Side-chain swaps in a nanobody designed against a MarR-type protein

The target was an HTH marR-type domain-containing protein, possibly a single domain of it. The site lay mainly on helices, with neighbouring strand and loop residues. Every effect on binding described here is a prediction from computed structures, and nothing was measured.

Target sequence: MDYRHLFRQMGIISRQAMMNMNHEASQYNLDNNLFLILIRIVEHEGLNQSQLSHMVKIDKTTLSRSLRKLEDKGFITKKVNSKNKKFKELFPTTKALHIYDRLIGFETIYIQSVMKNLTSSELFQLEAILNKIENSQ

Starting nanobody (VHH), 112 residues: EVQLVESGGGLVQAGGSLRLSCVASGIDVRTTALAWYRQPPGNERDWVATIFRRGADYADSVKGRFTVSRDNAKNTLYLQMNSLEPEDTATYYCWDYLNRIWGQGTLVTVSS

A model of the two together, with the target as the first chain:
Amino acid sequence: MDYRHLFRQMGIISRQAMMNMNHEASQYNLDNNLFLILIRIVEHEGLNQSQLSHMVKIDKTTLSRSLRKLEDKGFITKKVNSKNKKFKELFPTTKALHIYDRLIGFETIYIQSVMKNLTSSELFQLEAILNKIENSQ
Amino acid sequence: EVQLVESGGGLVQAGGSLRLSCVASGIDVRTTALAWYRQPPGNERDWVATIFRRGADYADSVKGRFTVSRDNAKNTLYLQMNSLEPEDTATYYCWDYLNRIWGQGTLVTVSS
């Protein structure tokens, strides 16, 4: 079995998915790092910057610049933590939630399109295979 | 399973008040971004208000008249509607952004 072909196919599939998501996100001025960060903030209201940095694996300096851009664009707000006033918690705005809806809606349609020819059995097998590969890293 | 069930709709005269309820199951209203939307007859759904873990946001058309709140013990989201106008006539829906689930809706009719 030529495993090189399989890994190259996985890379192409992943790159195509990210290209489609970036194209959709770009119309909202959410380049690759920004839409990924925003999604995490929507899904996990109240994270501080340190928690978010660990979640998204982006260094704190780069993340700080990205958060400033998101705040300036009206996607997030920062609120003082009620228990420790030195920490700011990150919250999405209603604008962000509405764009999140559009992005997740687009993602759902994209997933359905690329998975439409797979049976339920094949989907379960694929998940198990991907988990084994991921656990080897 | 996530479910949202709205209630409290009805017929009310202009200038009146009504409180809508959205009872949630399968989620915790304290930690979930929830919203009220409304669909006037023959029109698309319009955003009304959003409640976050800390704070709320409102459409300009309802600011000062509508208040969103929650009762954590009952796992329920409320929409207090005051100074109702005929333009507020719509079916009101509760929306969960993360699970992408609508409630069934509750009809509010405001008569002149």

Residues are numbered sequentially along each chain, without an antibody numbering scheme. Each variant was made from, and compared with, the best design so far, called the template.

The first swap was F52Y in CDR2. The starting design could not be placed reliably on the target, so F52 had no assignable contacts. Computed binding went down. The added hydroxyl left the placement uncertain, and no structural reason could be given.

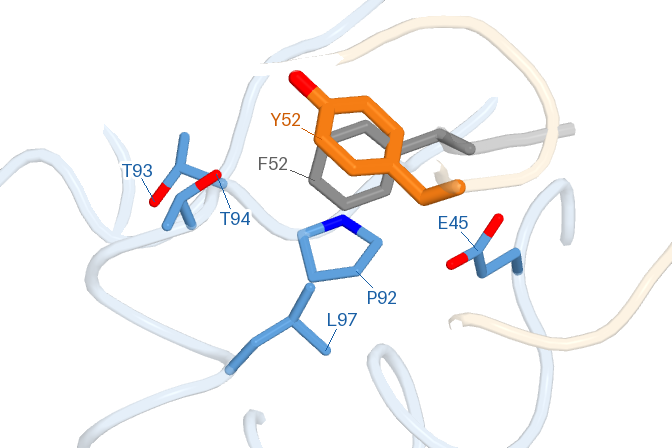
F52Y near target E45, P92, T94 and L97, with the old side chain gray, the new one orange and target residues blue. Each close-up shows one of several predicted models, with close polar atoms joined by dashes; only those that persist from model to model count as bonds in the text.

R53G and G55N together removed a positive charge from CDR2 and shifted its glycine, again at positions with no known partners. The variant scored below the template. Its position was also unresolved, and the two effects could not be separated.

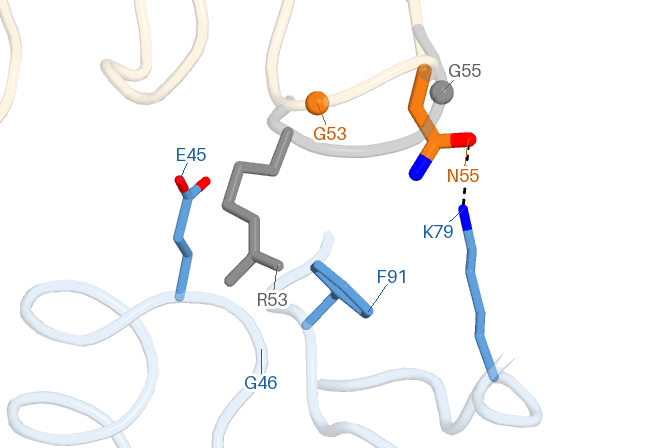
R53G and G55N with target E45, G46, K79 and F91.

A33M lengthened a CDR1 side chain while Y97F removed a CDR3 hydroxyl, neither original residue having dependable contacts. Predicted affinity decreased. With no trustworthy complex, the cause remained unknown.

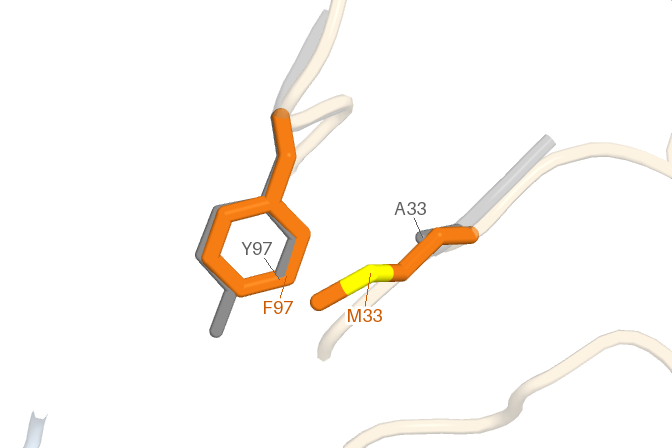
A33M and Y97F, with the old binder overlaid on the variant's pose and no target residue close enough to draw.

F52L and R53D replaced an aromatic ring with a smaller aliphatic group and reversed the adjacent charge, in a loop whose partners were still undefined. The pair came out ahead in the prediction and became the template. The nanobody now had a credible placement, with L52 grazing target P92, T94 and L97, and D53 resting on target F91, close to the like charge of target E45. Leucine may have fitted where a ring did not, although this variant alone could not apportion the credit.

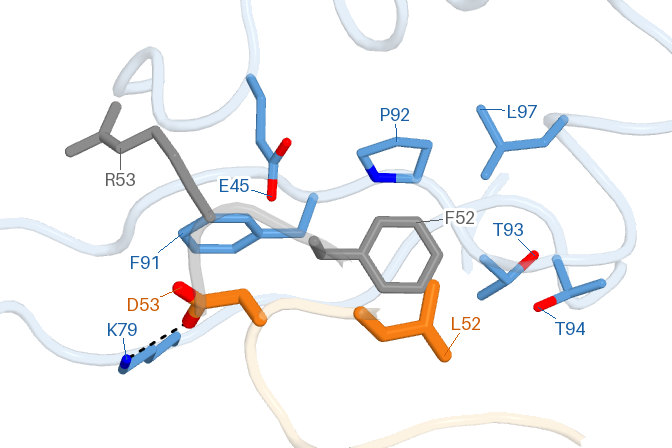
F52L and R53D with target E45, F91, P92, T94 and L97.

D57E added one methylene to a CDR2 aspartate that lay against target T94 and hydrogen-bonded to it. The modelled interaction got much weaker, and the nanobody lost its defined position. Since the charge was unchanged, the contact probably depended on the shorter reach of aspartate.

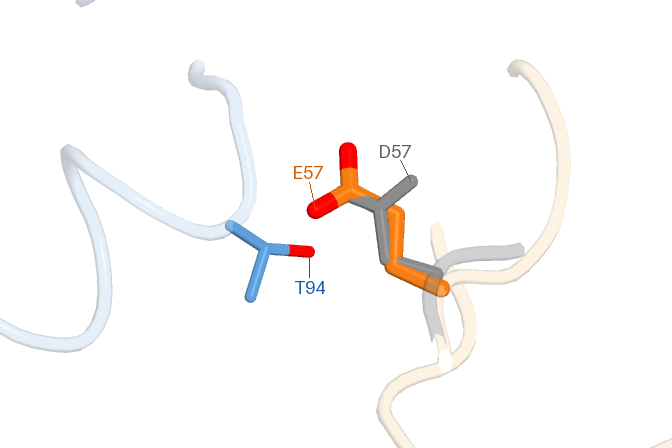
D57E beside target T94.

D53V put a neutral, branched side chain in place of the aspartate lying on target F91 near E45. Computed binding stayed about level, and the template was retained. V53 only brushed target E45, binder R54 moved near the like charge of target K79, and binder L98 left target V42 and Y100. These costs may have cancelled the relief of acid–acid repulsion.

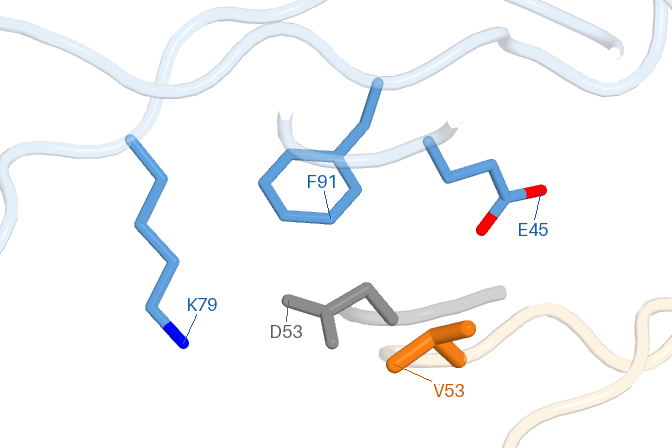
D53V with target E45, K79 and F91.

D53G and R100G removed two side chains: the aspartate on target F91, and a CDR3 arginine that formed a salt bridge with target D101 and leaned on I104. Predicted affinity decreased sharply, and no reliable complex remained. Loss of the salt bridge was a plausible cause, but two new glycines could also have loosened the loops.

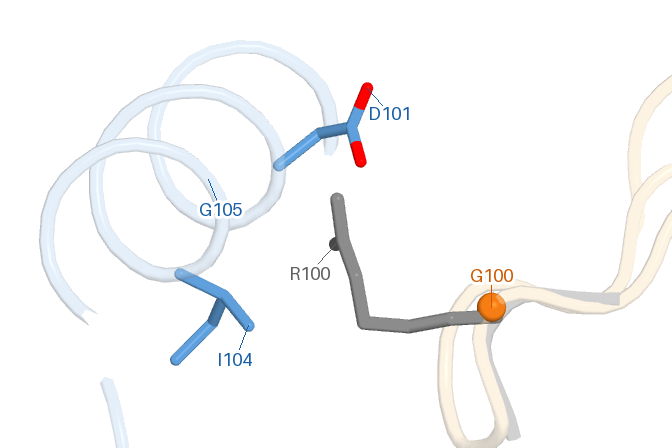
R100G, overlaid on the template's pose, with target D101, I104 and G105.

T50V exchanged a hydroxyl for a methyl on a CDR2 residue in contact with target T94. This variant scored far below the template and could not be positioned with confidence. Threonine and valine are similar in size, so polarity may have mattered, although no hydrogen bond from T50 to the target was seen.

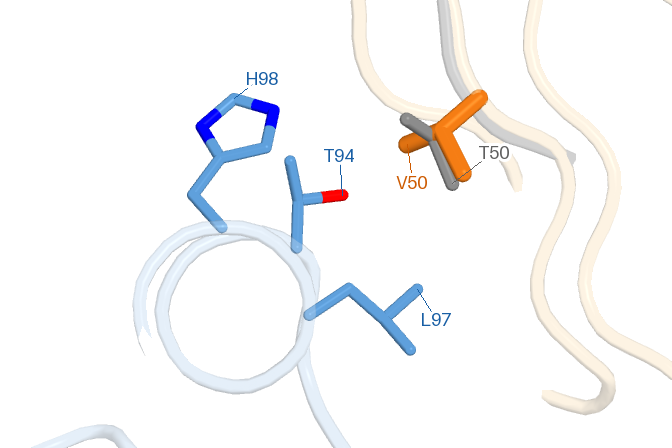
T50V, overlaid on the template's pose, with target T94, L97 and H98.

D53R returned arginine to the position where aspartate touched target F91 and faced E45. Computed binding went up, and the swap was carried forward. R53 lay against target E45 and formed a salt bridge with it, while binder L52 settled onto target L97. As with valine, binder R54 approached target K79 and binder L98 left target V42 and Y100, so turning repulsion into attraction probably made the difference. The new template differed from the start only by F52L, which showed that leucine there was itself favorable in the prediction.

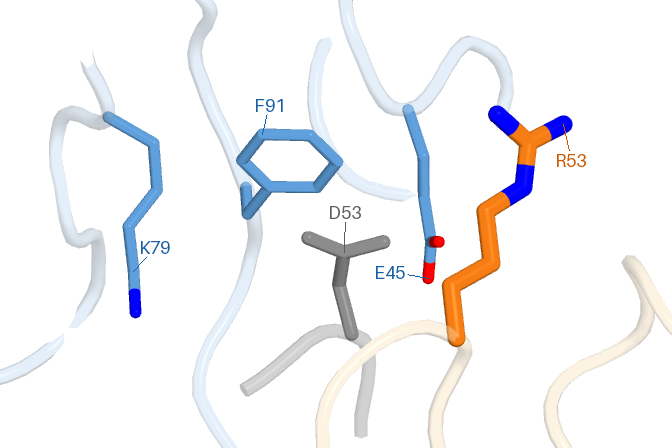
D53R with target E45, K79 and F91.

A33L enlarged a CDR1 alanine that sat against target L97. The variant came out behind in the prediction. L33 reached target V42 and E45 as well as L97, and binder L98 regained target Y100. However, binder L52 eased off target L97, and binder Y97 lost both its packing and its hydrogen bond with target H98. The added contacts apparently did not repay those disturbed.

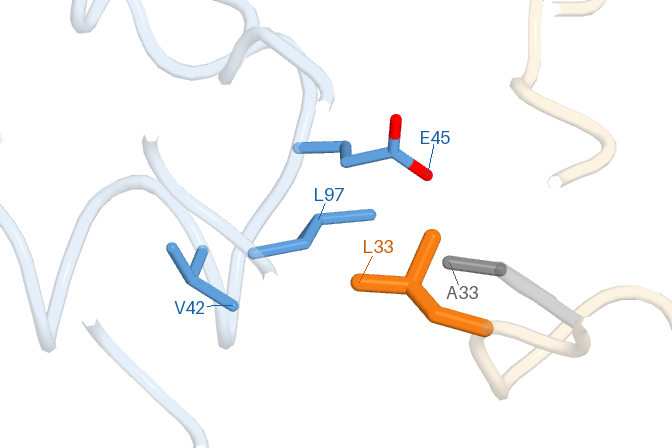
A33L with target V42, E45 and L97.

Y97F and L98R altered adjacent CDR3 residues. The tyrosine had lain across target L97, H98 and D101, hydrogen-bonding to H98, and the leucine had touched target E43. Computed binding went down steeply, leaving the placement uncertain. The missing hydroxyl, a charged group beside a partly nonpolar surface, or both could have been responsible.

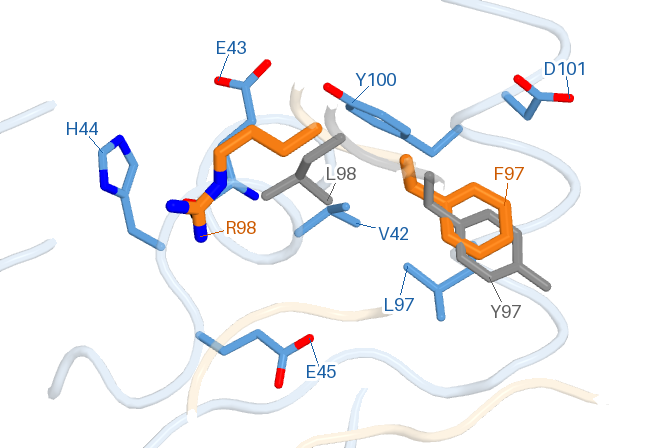
Y97F and L98R with target V42, E43, L97, Y100 and D101.

A33F placed an aromatic ring where alanine touched only target L97. The modelled interaction got stronger, and this variant became the template. F33 spanned target E45, P92 and L97, and binder L98 recovered target V42 and Y100. Binder L52 loosened from target L97, and binder R53 lost its packing against target E45 but kept the salt bridge. Given the result with leucine, bulk alone was an unlikely explanation. The flat ring probably filled this space without pulling binder Y97 away from target H98.

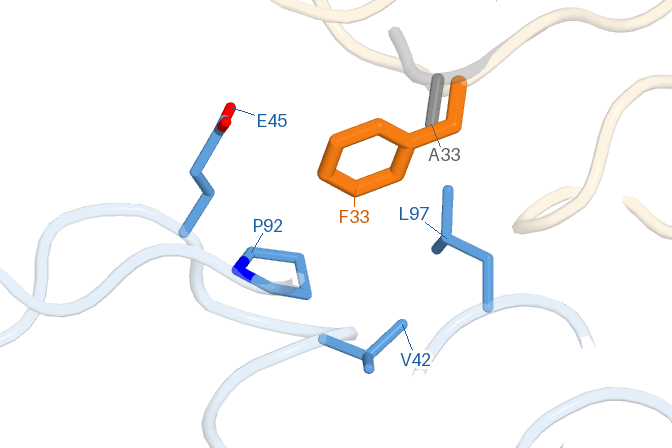
A33F with target V42, E45, P92 and L97.

L52D and R54K changed two lightly engaged CDR2 residues, the leucine skimming target T94 and L97 and the arginine skimming target K79 and F91. The pair scored far below the template. K54 packed against target K79 and F91 and made backbone-mediated hydrogen bonds with K79 and P92, and binder R53 drew closer to target E45. D52, however, brought a negative charge near that same glutamate. Repulsion and the cost of placing an acid beside nonpolar residues probably outweighed the gains, though neither swap was tested alone.

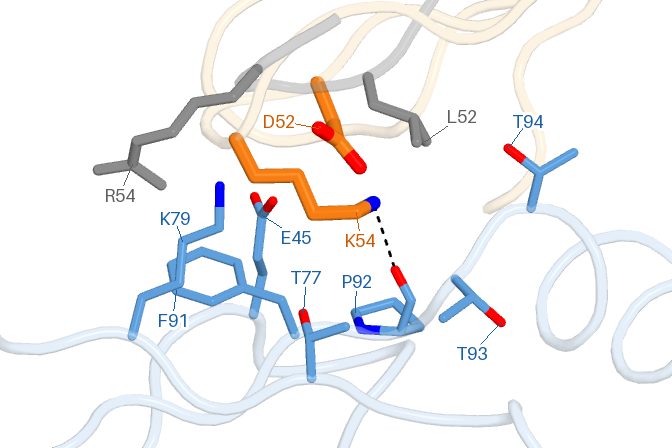
L52D and R54K with target E45, K79, F91, P92 and T94.

R54M removed the charge from the arginine at the fringe of target K79 and F91. Predicted affinity was essentially unchanged, so the template stayed. Methionine lay more closely on both residues, and binder R53 regained its packing on target E45. Extra contact at this edge seemed to be worth little.

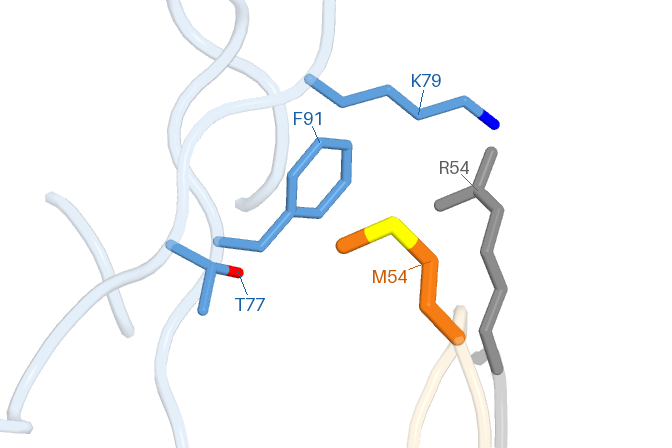
R54M with target T77, K79 and F91.

D57Q and W95V each replaced a residue that both touched and hydrogen-bonded to the target, D57 at target T94 and the CDR3 tryptophan at target D101. The variant came out far behind in the prediction, with no dependable placement. Glutamine is as long as glutamate and may have shared its problem, while valine lacks the indole's surface and hydrogen-bond donor. Their separate effects were unknown.

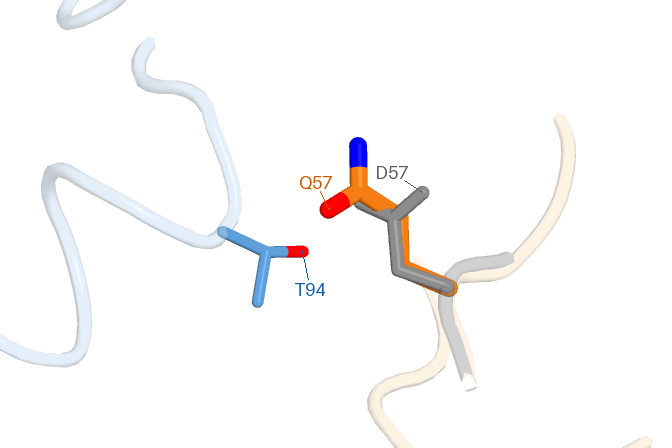
D57Q, overlaid on the template's pose, beside target T94.

Y97W enlarged the CDR3 ring that covered target L97, H98 and D101 and hydrogen-bonded to H98. The modelled interaction got far weaker. Tryptophan touched the same residues but lacked that bond. Binder W95 also lost its hydrogen bond and packing with target D101, and binder L98 left target V42, although binder R53 gained packing on target E45. The larger ring probably displaced its CDR3 neighbours.

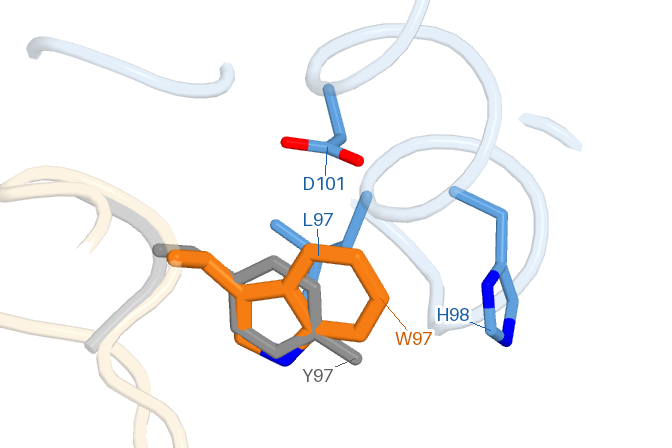
Y97W with target L97, H98 and D101.

The best design overall carried A33F and F52L. It scored far above the starting nanobody, and its interface was predicted with moderate confidence.

Final sequence: EVQLVESGGGLVQAGGSLRLSCVASGIDVRTTFLAWYRQPPGNERDWVATILRRGADYADSVKGRFTVSRDNAKNTLYLQMNSLEPEDTATYYCWDYLNRIWGQGTLVTVSS

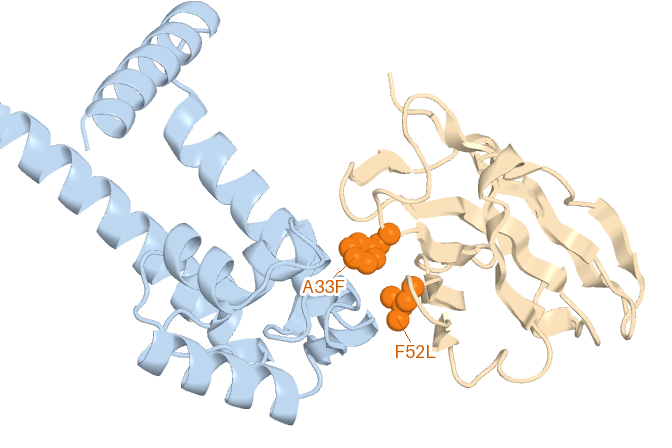
The whole final complex, with the target pale blue, the binder pale orange and the A33F and F52L side chains as orange spheres.

The predictions favor a binder that covers the nonpolar patch around target P92 and L97 and surrounds it with well-matched polar contacts. On the binder, this means phenylalanine rather than alanine or leucine at 33, and leucine rather than an aromatic ring at 52. Arginines at 53 and 100 pair with target E45 and D101, respectively. Binder T50 and D57 supply short polar side chains at target T94, while framework W47 lies on target T94 and H98 and hydrogen-bonds to the histidine. In CDR3, W95 bonds to target D101, Y97 bonds to target H98, and L98 covers target V42, E43 and Y100. Binder position 54 accepts arginine or methionine about equally.

The predictions disfavor acids near target E45, a longer side chain at binder position 57, loss of the hydroxyl at 50, and added bulk that breaks the CDR3 hydrogen bonds. The case for keeping binder W95, L98 and R100 rests on contacts and combined swaps, and that for W47 on contacts alone. Additional packing is best sought where it leaves the existing polar contacts intact.